# Substitutions in a nanobody directed at pyridoxamine 5'-phosphate oxidase

The target, a pyridoxamine 5'-phosphate oxidase sequence from Streptomycetaceae: MSTTDSHPGPPGGPRGTIGPSPASRSEATIDAMKPDQIPSADTSPLDERQCLRLLAATRVGRVVYTVGALPAVLPTRYRLDADGSVLLSAAAGSELVRAVSGALVAFEAGEVSESDGSGWSVTVLGRADVTEARTPHEPAGLRRPGQVCIRIHAELVTGRLLPNAGAGRP

The starting binder, a 116-residue nanobody: QLQLVESGGGLVQAGGSMRLSCAASGTISDAPVGWHRQAPGKQRELVAKIFKSYTKYDDSVKGRFTISRDNTKNTVYLQMNSLKVEDTAVYYCAAIEVPDKNRTYWGQGTQVTVSS

In silico complex, binder last:
């Protein structure tokens, strides 16, 4: 199944995740087993609830943004807010803060096993706002000098499950 | 409200094996679930986690511990082999519930004691 017709657009109703991919081709033929023709359809989309659960269980991701006409990727610690927004802390004068204020950015978190390639990836796409940094449990009005909070609104949340590649060779 | 109940702990000699179970009161097949441990005087630390086919282990237990799940029983397991005295801790199961609260649900813990 090598179709590219599935995409994360907002369908009118629930979109069923296809179960197991078409029969695995990992050991189909001996030396001609190179799976050039085997589609990569065994990755599975994750629904929004699964994506948010994974984001909540993880503490490090990467923000993807634009500086000038060029893409940039910056690893960063984050928290997930109750409304699904991604919260980052950054230095007020940093390149990140200047580049993302009011911009549409992506944030990705994921994990991949080095041993078998299994894993998951979740992307949050949304507008980023910059506000003064505050911790959720400190008194109102306290400010951390030189730090700001970046909020990435969860306007689109998508995710993929990478099943193990155990049928293939390492 | 999701409830998690750990079982299977106890006393075991170094080099031995033990399997912990984490039974959930509700469906956890769509949730990442983790085993954590807390030794006396130390902070609670992640030992292993599982989400669908994905697993991850702390380096101190890699190769000795295996996390698995049985979705028909709503249960996550931690198989612990080649146990060391340093594995002595209270072991906790944790699952994440979202979106409203970013809440982690914890079990009550089960004691694992590894004697030399």
């Amino acid at each position: 199944m090598s179709t590219t017709d599935s995409h994360p657009g907002p369908p009118g109703g629930p979109r069923g995740t296809i179960g197991p991919s078409p029969a695995s081709r990992s050991e189909a033929t001996i030396d001609a087993m190179k799976p050039d023709q085997i589609p990569s359809a065994d990755t599975s989309p994750l629904d929004e609830r699964q994506c948010l659960r994974l984001l909540a269980a993880t503490r490090v991701g990467r923000v993807v943004y634009t500086v000038g006409a060029l893409p940039a990727v910056l690893p960063t610690r984050y928290r997930l807010d109750a409304d699904g927004s991604v919260l980052l802390s950054a230095a007020a004068g940093s390149e990140l803060v200047r580049a993302v204020s009011g911009a549409l950015v992506a944030f990705e978190a994921g994990e991949v096993s080095e041993s078998d390639g299994s894993g998951w990836s979740v992307t949050v796409l949304g507008r980023a706002d910059v506000t003064e940094a505050r911790t959720p449990h400190e008194p109102a009005g306290l400010r951390r000098p030189g730090q700001v909070c970046i909020r990435i609104h969860a306007e689109l949340v998508t995710g993929r499950l990478l099943p193990n590649a155990g049928a293939g060779r390492p | 409200q999701l409830q998690l109940v750990e079982s299977g702990g106890g006393l075991v000699q170094a080099g031995g094996s033990m399997r912990l179970s984490c039974a959930a009161s509700g469906t956890i097949s769509d949730a990442p679930v983790g085993w954590h441990r807390q030794a006396p005087g130390k902070q609670r630390e992640l030992v292993a986690k599982i989400f669908k086919s994905y697993t991850k282990y702390d380096d101190s237990v890699k190769g000795r511990f295996t996390i698995s799940r049985d979705n028909t029983k709503n249960t996550v397991y931690l198989q612990m082999n080649s146990l060391k005295v340093e594995d002595t801790a209270v072991y906790y199961c944790a699952a994440i519930e979202v979106p409203d609260k970013n809440r982690t649900y914890w079990g009550q813990g089960t004691q694992v004691t590894v004697s030399s």

The site centred on a target helix running from Arg49 to Ala57, flanked by Leu80 and Ala82 and by strands bearing Glu111, Trp120 and Leu161. Numbering is sequential along each chain and follows no antibody scheme. All structures and binding outcomes here came from computation, not experiment.

## Pro99 to Asp and Asn102 to Val

In the binder's CDR3, Pro99 made no lasting contact, while Asn102 lay against target Leu80 and hydrogen-bonded to its backbone. With both substitutions, the binder was predicted to bind far more readily, and this mutant became the parent sequence, the best so far and the basis for comparison.

Val102 packed against target Leu80 and Ala82 and paired backbones with Ala82, while Asp99 stayed free. Valine seemed the likelier contributor, but losing proline could also have reshaped the loop.

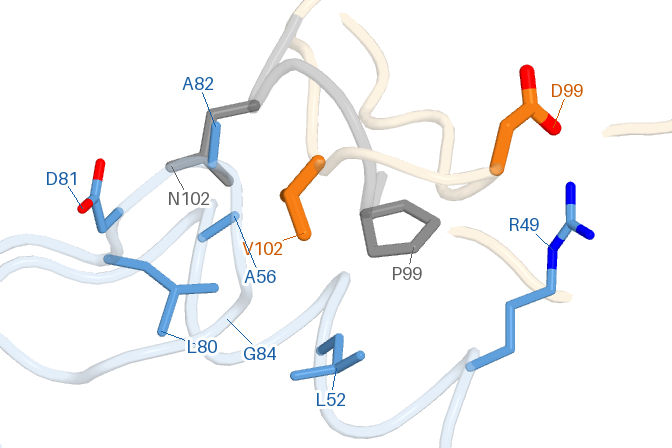
Asn102 to Val and Pro99 to Asp near target Leu80 and Ala82, with old side chains gray, new ones orange and target residues blue. Only one of the repeated predictions is pictured each time, with dashes for its possible hydrogen bonds; the text counts only contacts that most of the models share.

## Lys49 to Val, Tyr54 to Asp and Lys56 to Gln

These CDR2 residues converged on target Glu111, the lysines through salt bridges and the tyrosine through a hydrogen bond. Introduced together, the substitutions severely compromised predicted affinity.

The mutant could not be placed reliably on the target. Removing positive charges while adding a carboxylate probably turned attraction to Glu111 into repulsion.

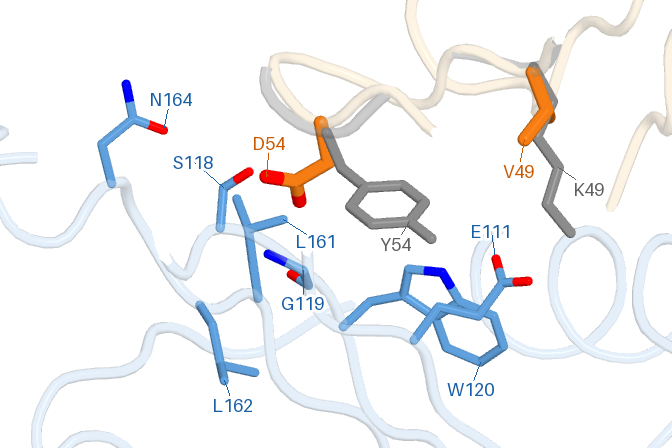
Tyr54 to Asp and Lys49 to Val, overlaid on the parent's pose, with target Glu111 and Trp120.

## Tyr54 to Ser

Besides bonding to target Glu111, the binder's Tyr54 covered target Val112, Ser113 and Ser118 through Trp120. The serine mutant was modelled as far looser than the parent sequence.

Ser54 only grazed target Gly119 and Trp120. A hydroxyl apparently achieved little without the ring's reach and surface.

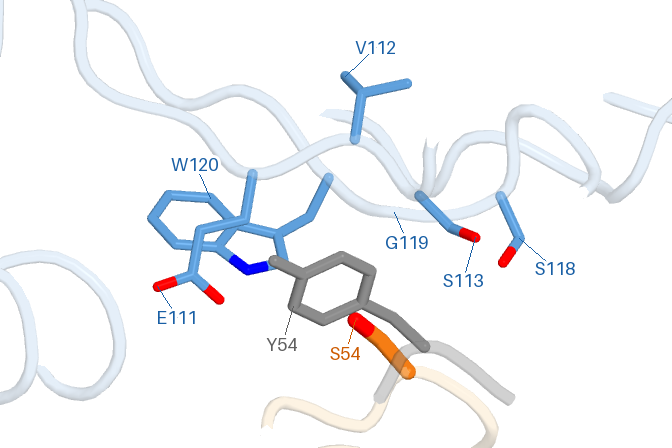
Tyr54 to Ser with target Glu111, Gly119 and Trp120.

## Tyr54 to Asp

The same binder tyrosine, lying across target Glu111 and Trp120, was next changed to aspartate with the lysines intact. The predicted outcome was a large loss of binding.

No dependable binding arrangement emerged. This substitution was thus damaging by itself, plausibly because it removed the ring and set an acid beside Glu111.

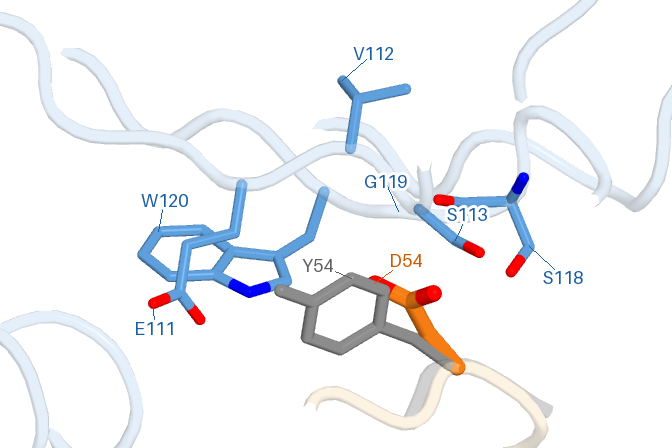
Tyr54 to Asp, overlaid on the parent's pose, with target Glu111 and Trp120.

## Ile96 to Met

The binder's Ile96, in CDR3, touched target Arg53 and Ala56 and made a backbone hydrogen bond to Arg53. Carrying methionine, the binder was expected to bind more readily, and it became the parent sequence.

Met96 lay over target Ala56 and Ala57. Binder Val98 gained contact with target Ala82, although Val102 lost its backbone bond there. A side chain without branching near the backbone may have settled more easily on the alanines.

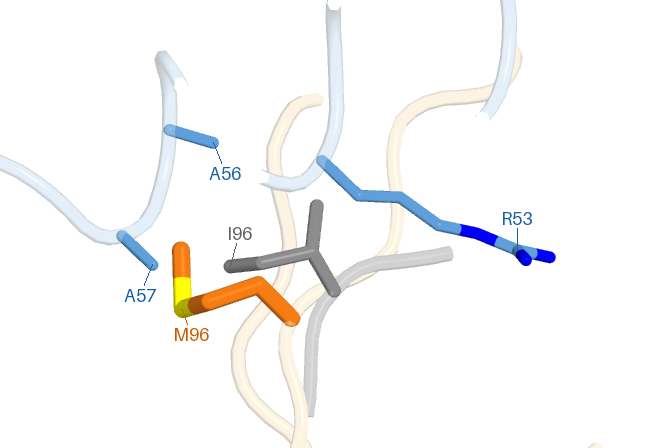
Ile96 to Met with target Arg53, Ala56 and Ala57.

## Val102 to Leu

The binder's Val102 now only brushed target Ala56 and Leu80 through Ala82. Leucine in its place gave a much lower computed affinity.

Leu102 packed against target Leu80 and Ala82, while binder Val98 lost Ala82. The longer side chain may have displaced the loop, though the contacts hardly explained so large a drop.

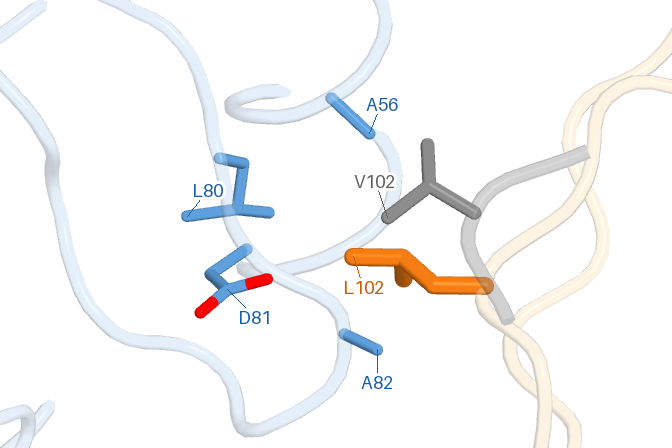
Val102 to Leu with target Leu80, Asp81 and Ala82.

## Met96 to Tyr

The binder's Met96 rested on target Ala56 and Ala57. The tyrosine mutant was predicted to be on par with the parent sequence, so methionine stayed.

Tyr96 kept those contacts and added target Arg53. The position seemed to have room for a ring without rewarding it.

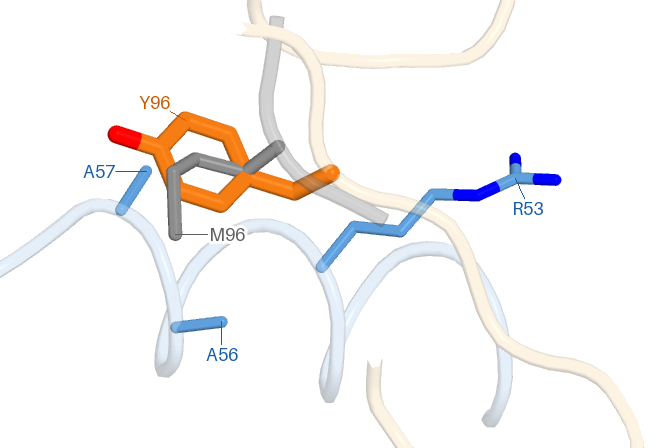
Met96 to Tyr with target Arg53, Ala56 and Ala57.

## Glu97 to Gln

In CDR3, the binder's Glu97 formed salt bridges with target Arg49 and Arg53. The computed result of the substitution was a steep loss of binding.

Gln97 retained only a hydrogen bond to Arg53. Since glutamine is nearly the same size, the missing charge was the likely cause.

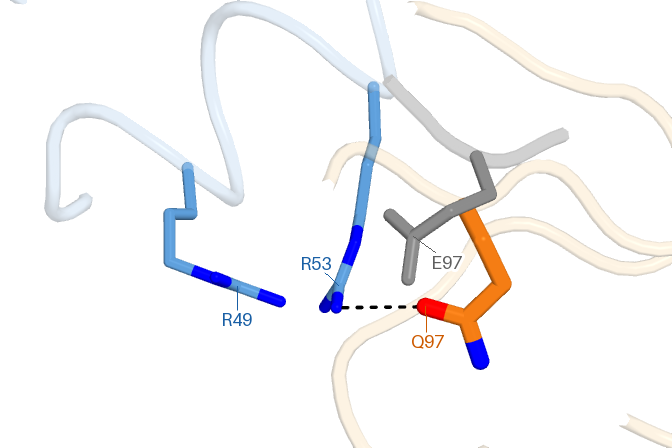
Glu97 to Gln with target Arg49 and Arg53.

## Lys49 to His and Val102 to Phe

The binder's Lys49 paired with target Glu111, and Val102 sat lightly beside target Leu80 and Ala82. So modified, the binder was predicted to bind far less readily.

Its position on the target was uncertain. Histidine, shorter and mostly neutral, would replace lysine poorly, and phenylalanine may have crowded CDR3; either could have been responsible.

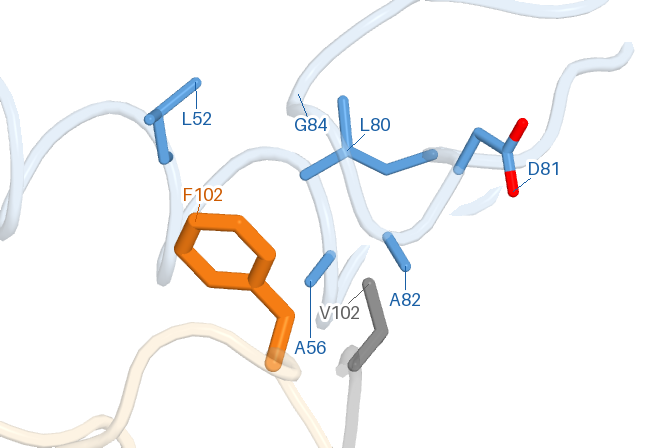
Val102 to Phe with target Leu52, Ala56, Leu80 and Ala82.

## Asp30 to Asn, Phe51 to Tyr and Val98 to Thr

The binder's Asp30, in CDR1, hydrogen-bonded to target Gln50. Its Phe51 met target Leu46, Leu54 and Leu161, and its Val98 met target Leu52 and Ala82. Together, the substitutions sharply reduced modelled affinity.

No convincing complex was obtained. Each change looked conservative, but hydroxyls are costly to bury against leucines, which may have mattered alongside the lost charge.

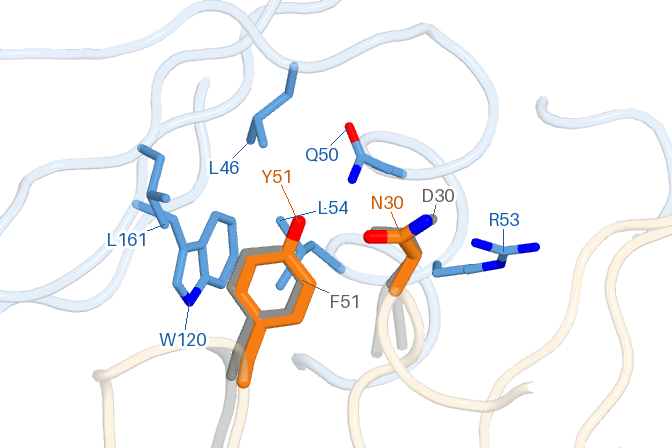
Phe51 to Tyr and Asp30 to Asn with target Leu46, Gln50, Leu54 and Leu161.

## Asp30 to Ser and Ser53 to Arg

While binder Asp30 bonded to target Gln50, binder Ser53 in CDR2 merely skimmed target Ser118 and Leu162 through Asn164. This mutant came out far looser than the parent sequence in the prediction.

Ser30 still touched Gln50 but lost the hydrogen bond, and the binder's new arginine made only glancing contact. The missing bond was a plausible cause, though the substitutions were not separated.

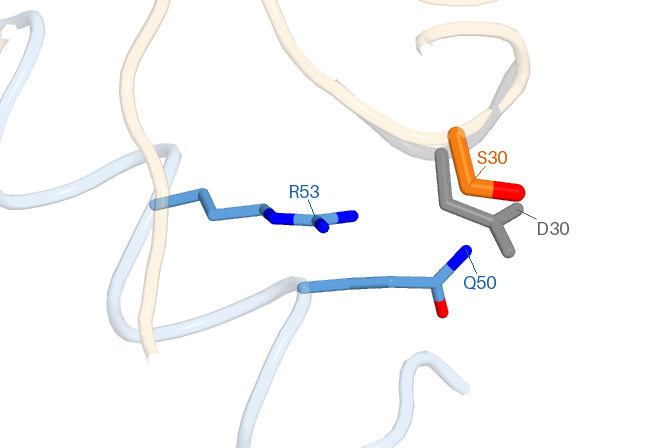
Asp30 to Ser with target Gln50 and Arg53.

## Lys52 to His

The binder's Lys52, in CDR2, leaned on target Leu161. The predicted outcome of histidine here was a large loss of binding.

His52 still touched Leu161, so the contacts offered no clear explanation. Lysine's flexibility or charge may have counted.

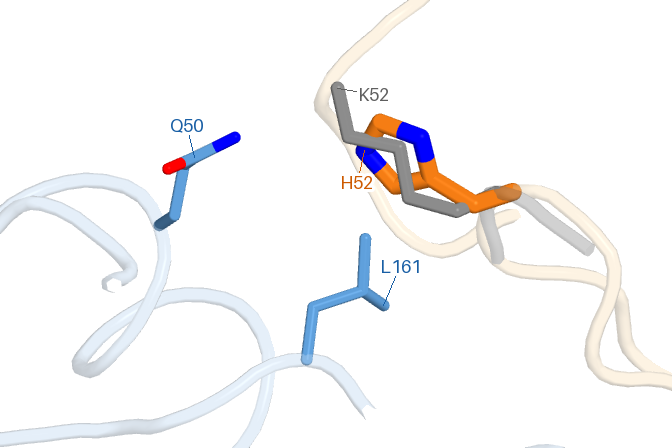
Lys52 to His with target Gln50 and Leu161.

## Asp30 to Gln

The binder's Asp30 both packed against and hydrogen-bonded to target Gln50, while its backbone bonded to target Arg53. With glutamine, the binder was expected to bind much less readily.

Gln30 kept the hydrogen bonds but lost the packing. Aspartate's shorter reach, or its charge near an arginine-bearing helix, presumably suited the site better.

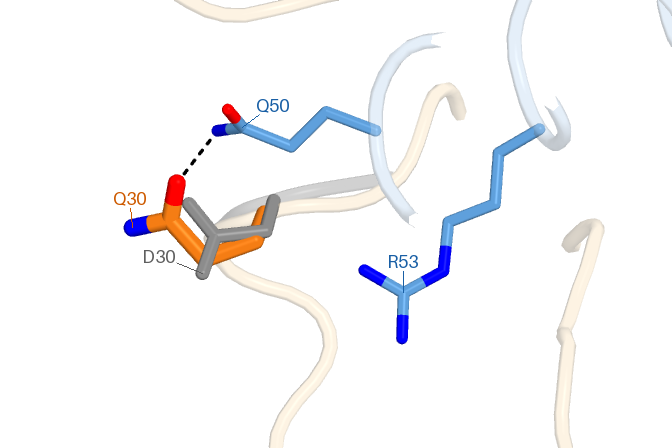
Asp30 to Gln with target Gln50 and Arg53.

## Lys101 to Pro

The binder's Lys101, in CDR3, made only marginal contact with target Ala82. Introducing proline left the predicted affinity badly compromised.

Pro101 was just as peripheral, so direct contact did not account for the result. Proline restricts the backbone and removes an amide hydrogen, and it may have distorted the loop.

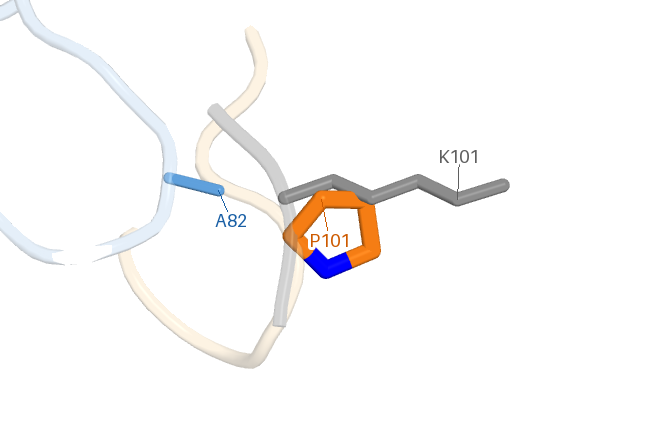
Lys101 to Pro with target Ala82.

## Ala31 to Tyr, Pro32 to Val and Ser53 to Asn

In CDR1, binder Ala31 touched target Arg53, and binder Pro32 touched target Arg53, Leu54 and Ala57. Binder Ser53 lay at the rim. The mutant was modelled as tighter than the parent sequence and replaced it.

Tyr31 both packed against and hydrogen-bonded to target Arg53, Val32 kept proline's contacts, and Asn53 stayed peripheral. Binder Tyr54 also regained a hydrogen bond to target Glu111. Tyr31 offered an attractive explanation, but no mutant isolated it.

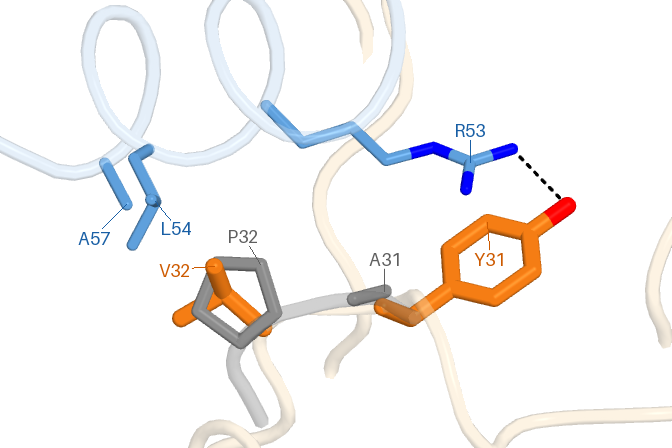
Pro32 to Val and Ala31 to Tyr with target Arg53, Leu54 and Ala57.

## Tyr31 to Trp and Glu97 to Asp

The binder's Tyr31 and Glu97 both held target Arg53, with Glu97 also bridging to target Arg49. The computed outcome was a loss of binding.

Trp31 lay against Arg53 without a hydrogen bond, and Asp97 made no stable contact. Aspartate was probably too short to reach the arginines, though either substitution could have contributed.

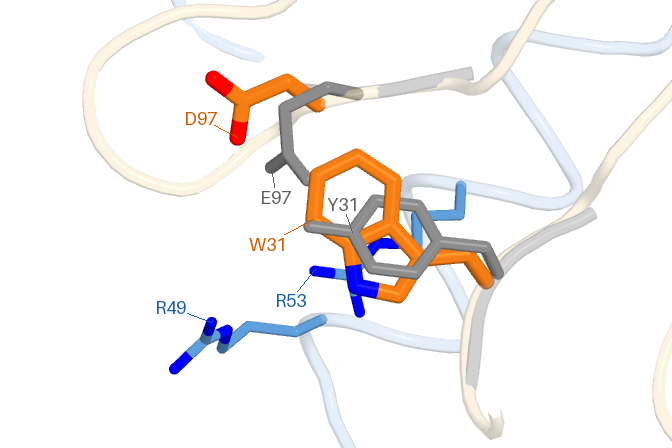
Tyr31 to Trp and Glu97 to Asp with target Arg49 and Arg53.

## The best design and what the predictions favored

The best design carried Ala31 to Tyr, Pro32 to Val, Ser53 to Asn, Ile96 to Met, Pro99 to Asp and Asn102 to Val. Its interface was modelled with confidence, and its predicted binding ranked far above the starting binder's.

Its sequence: QLQLVESGGGLVQAGGSMRLSCAASGTISDYVVGWHRQAPGKQRELVAKIFKNYTKYDDSVKGRFTISRDNTKNTVYLQMNSLKVEDTAVYYCAAMEVDDKVRTYWGQGTQVTVSS

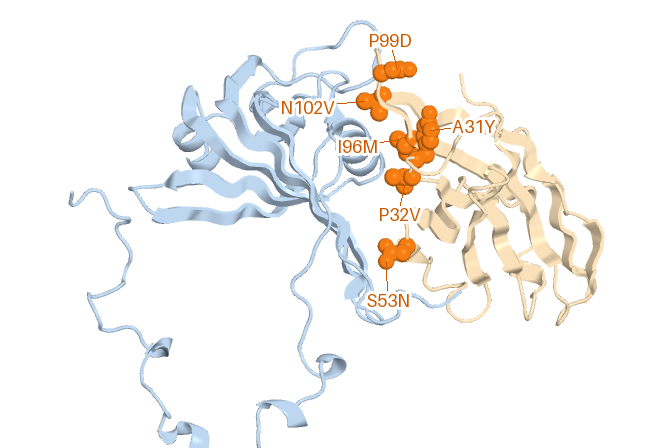
The whole final complex, with the target pale blue, the binder pale orange and side chains that differ from the start as orange spheres.

Along the target helix, the predictions favored binder acids of particular lengths: Asp30 at target Gln50, and Glu97 reaching target Arg49 and Arg53. Binder Tyr31 and Val32 suited this helix too, though they were favored only as a group with Asn53. On the strands, the preferred arrangement was the binder's aromatic Tyr54, with Lys49 and Lys56 around target Glu111 and Lys52 against target Leu161.

Nonpolar binder residues carried the rest: Phe51 among the target leucines, methionine or tyrosine at 96 over the alanines, and compact valines at 98 and 102. The predictions argued against a small or acidic residue at binder position 54, neutralizing the acids at 30 and 97, histidine at 52, proline at 101 and extra bulk at 102.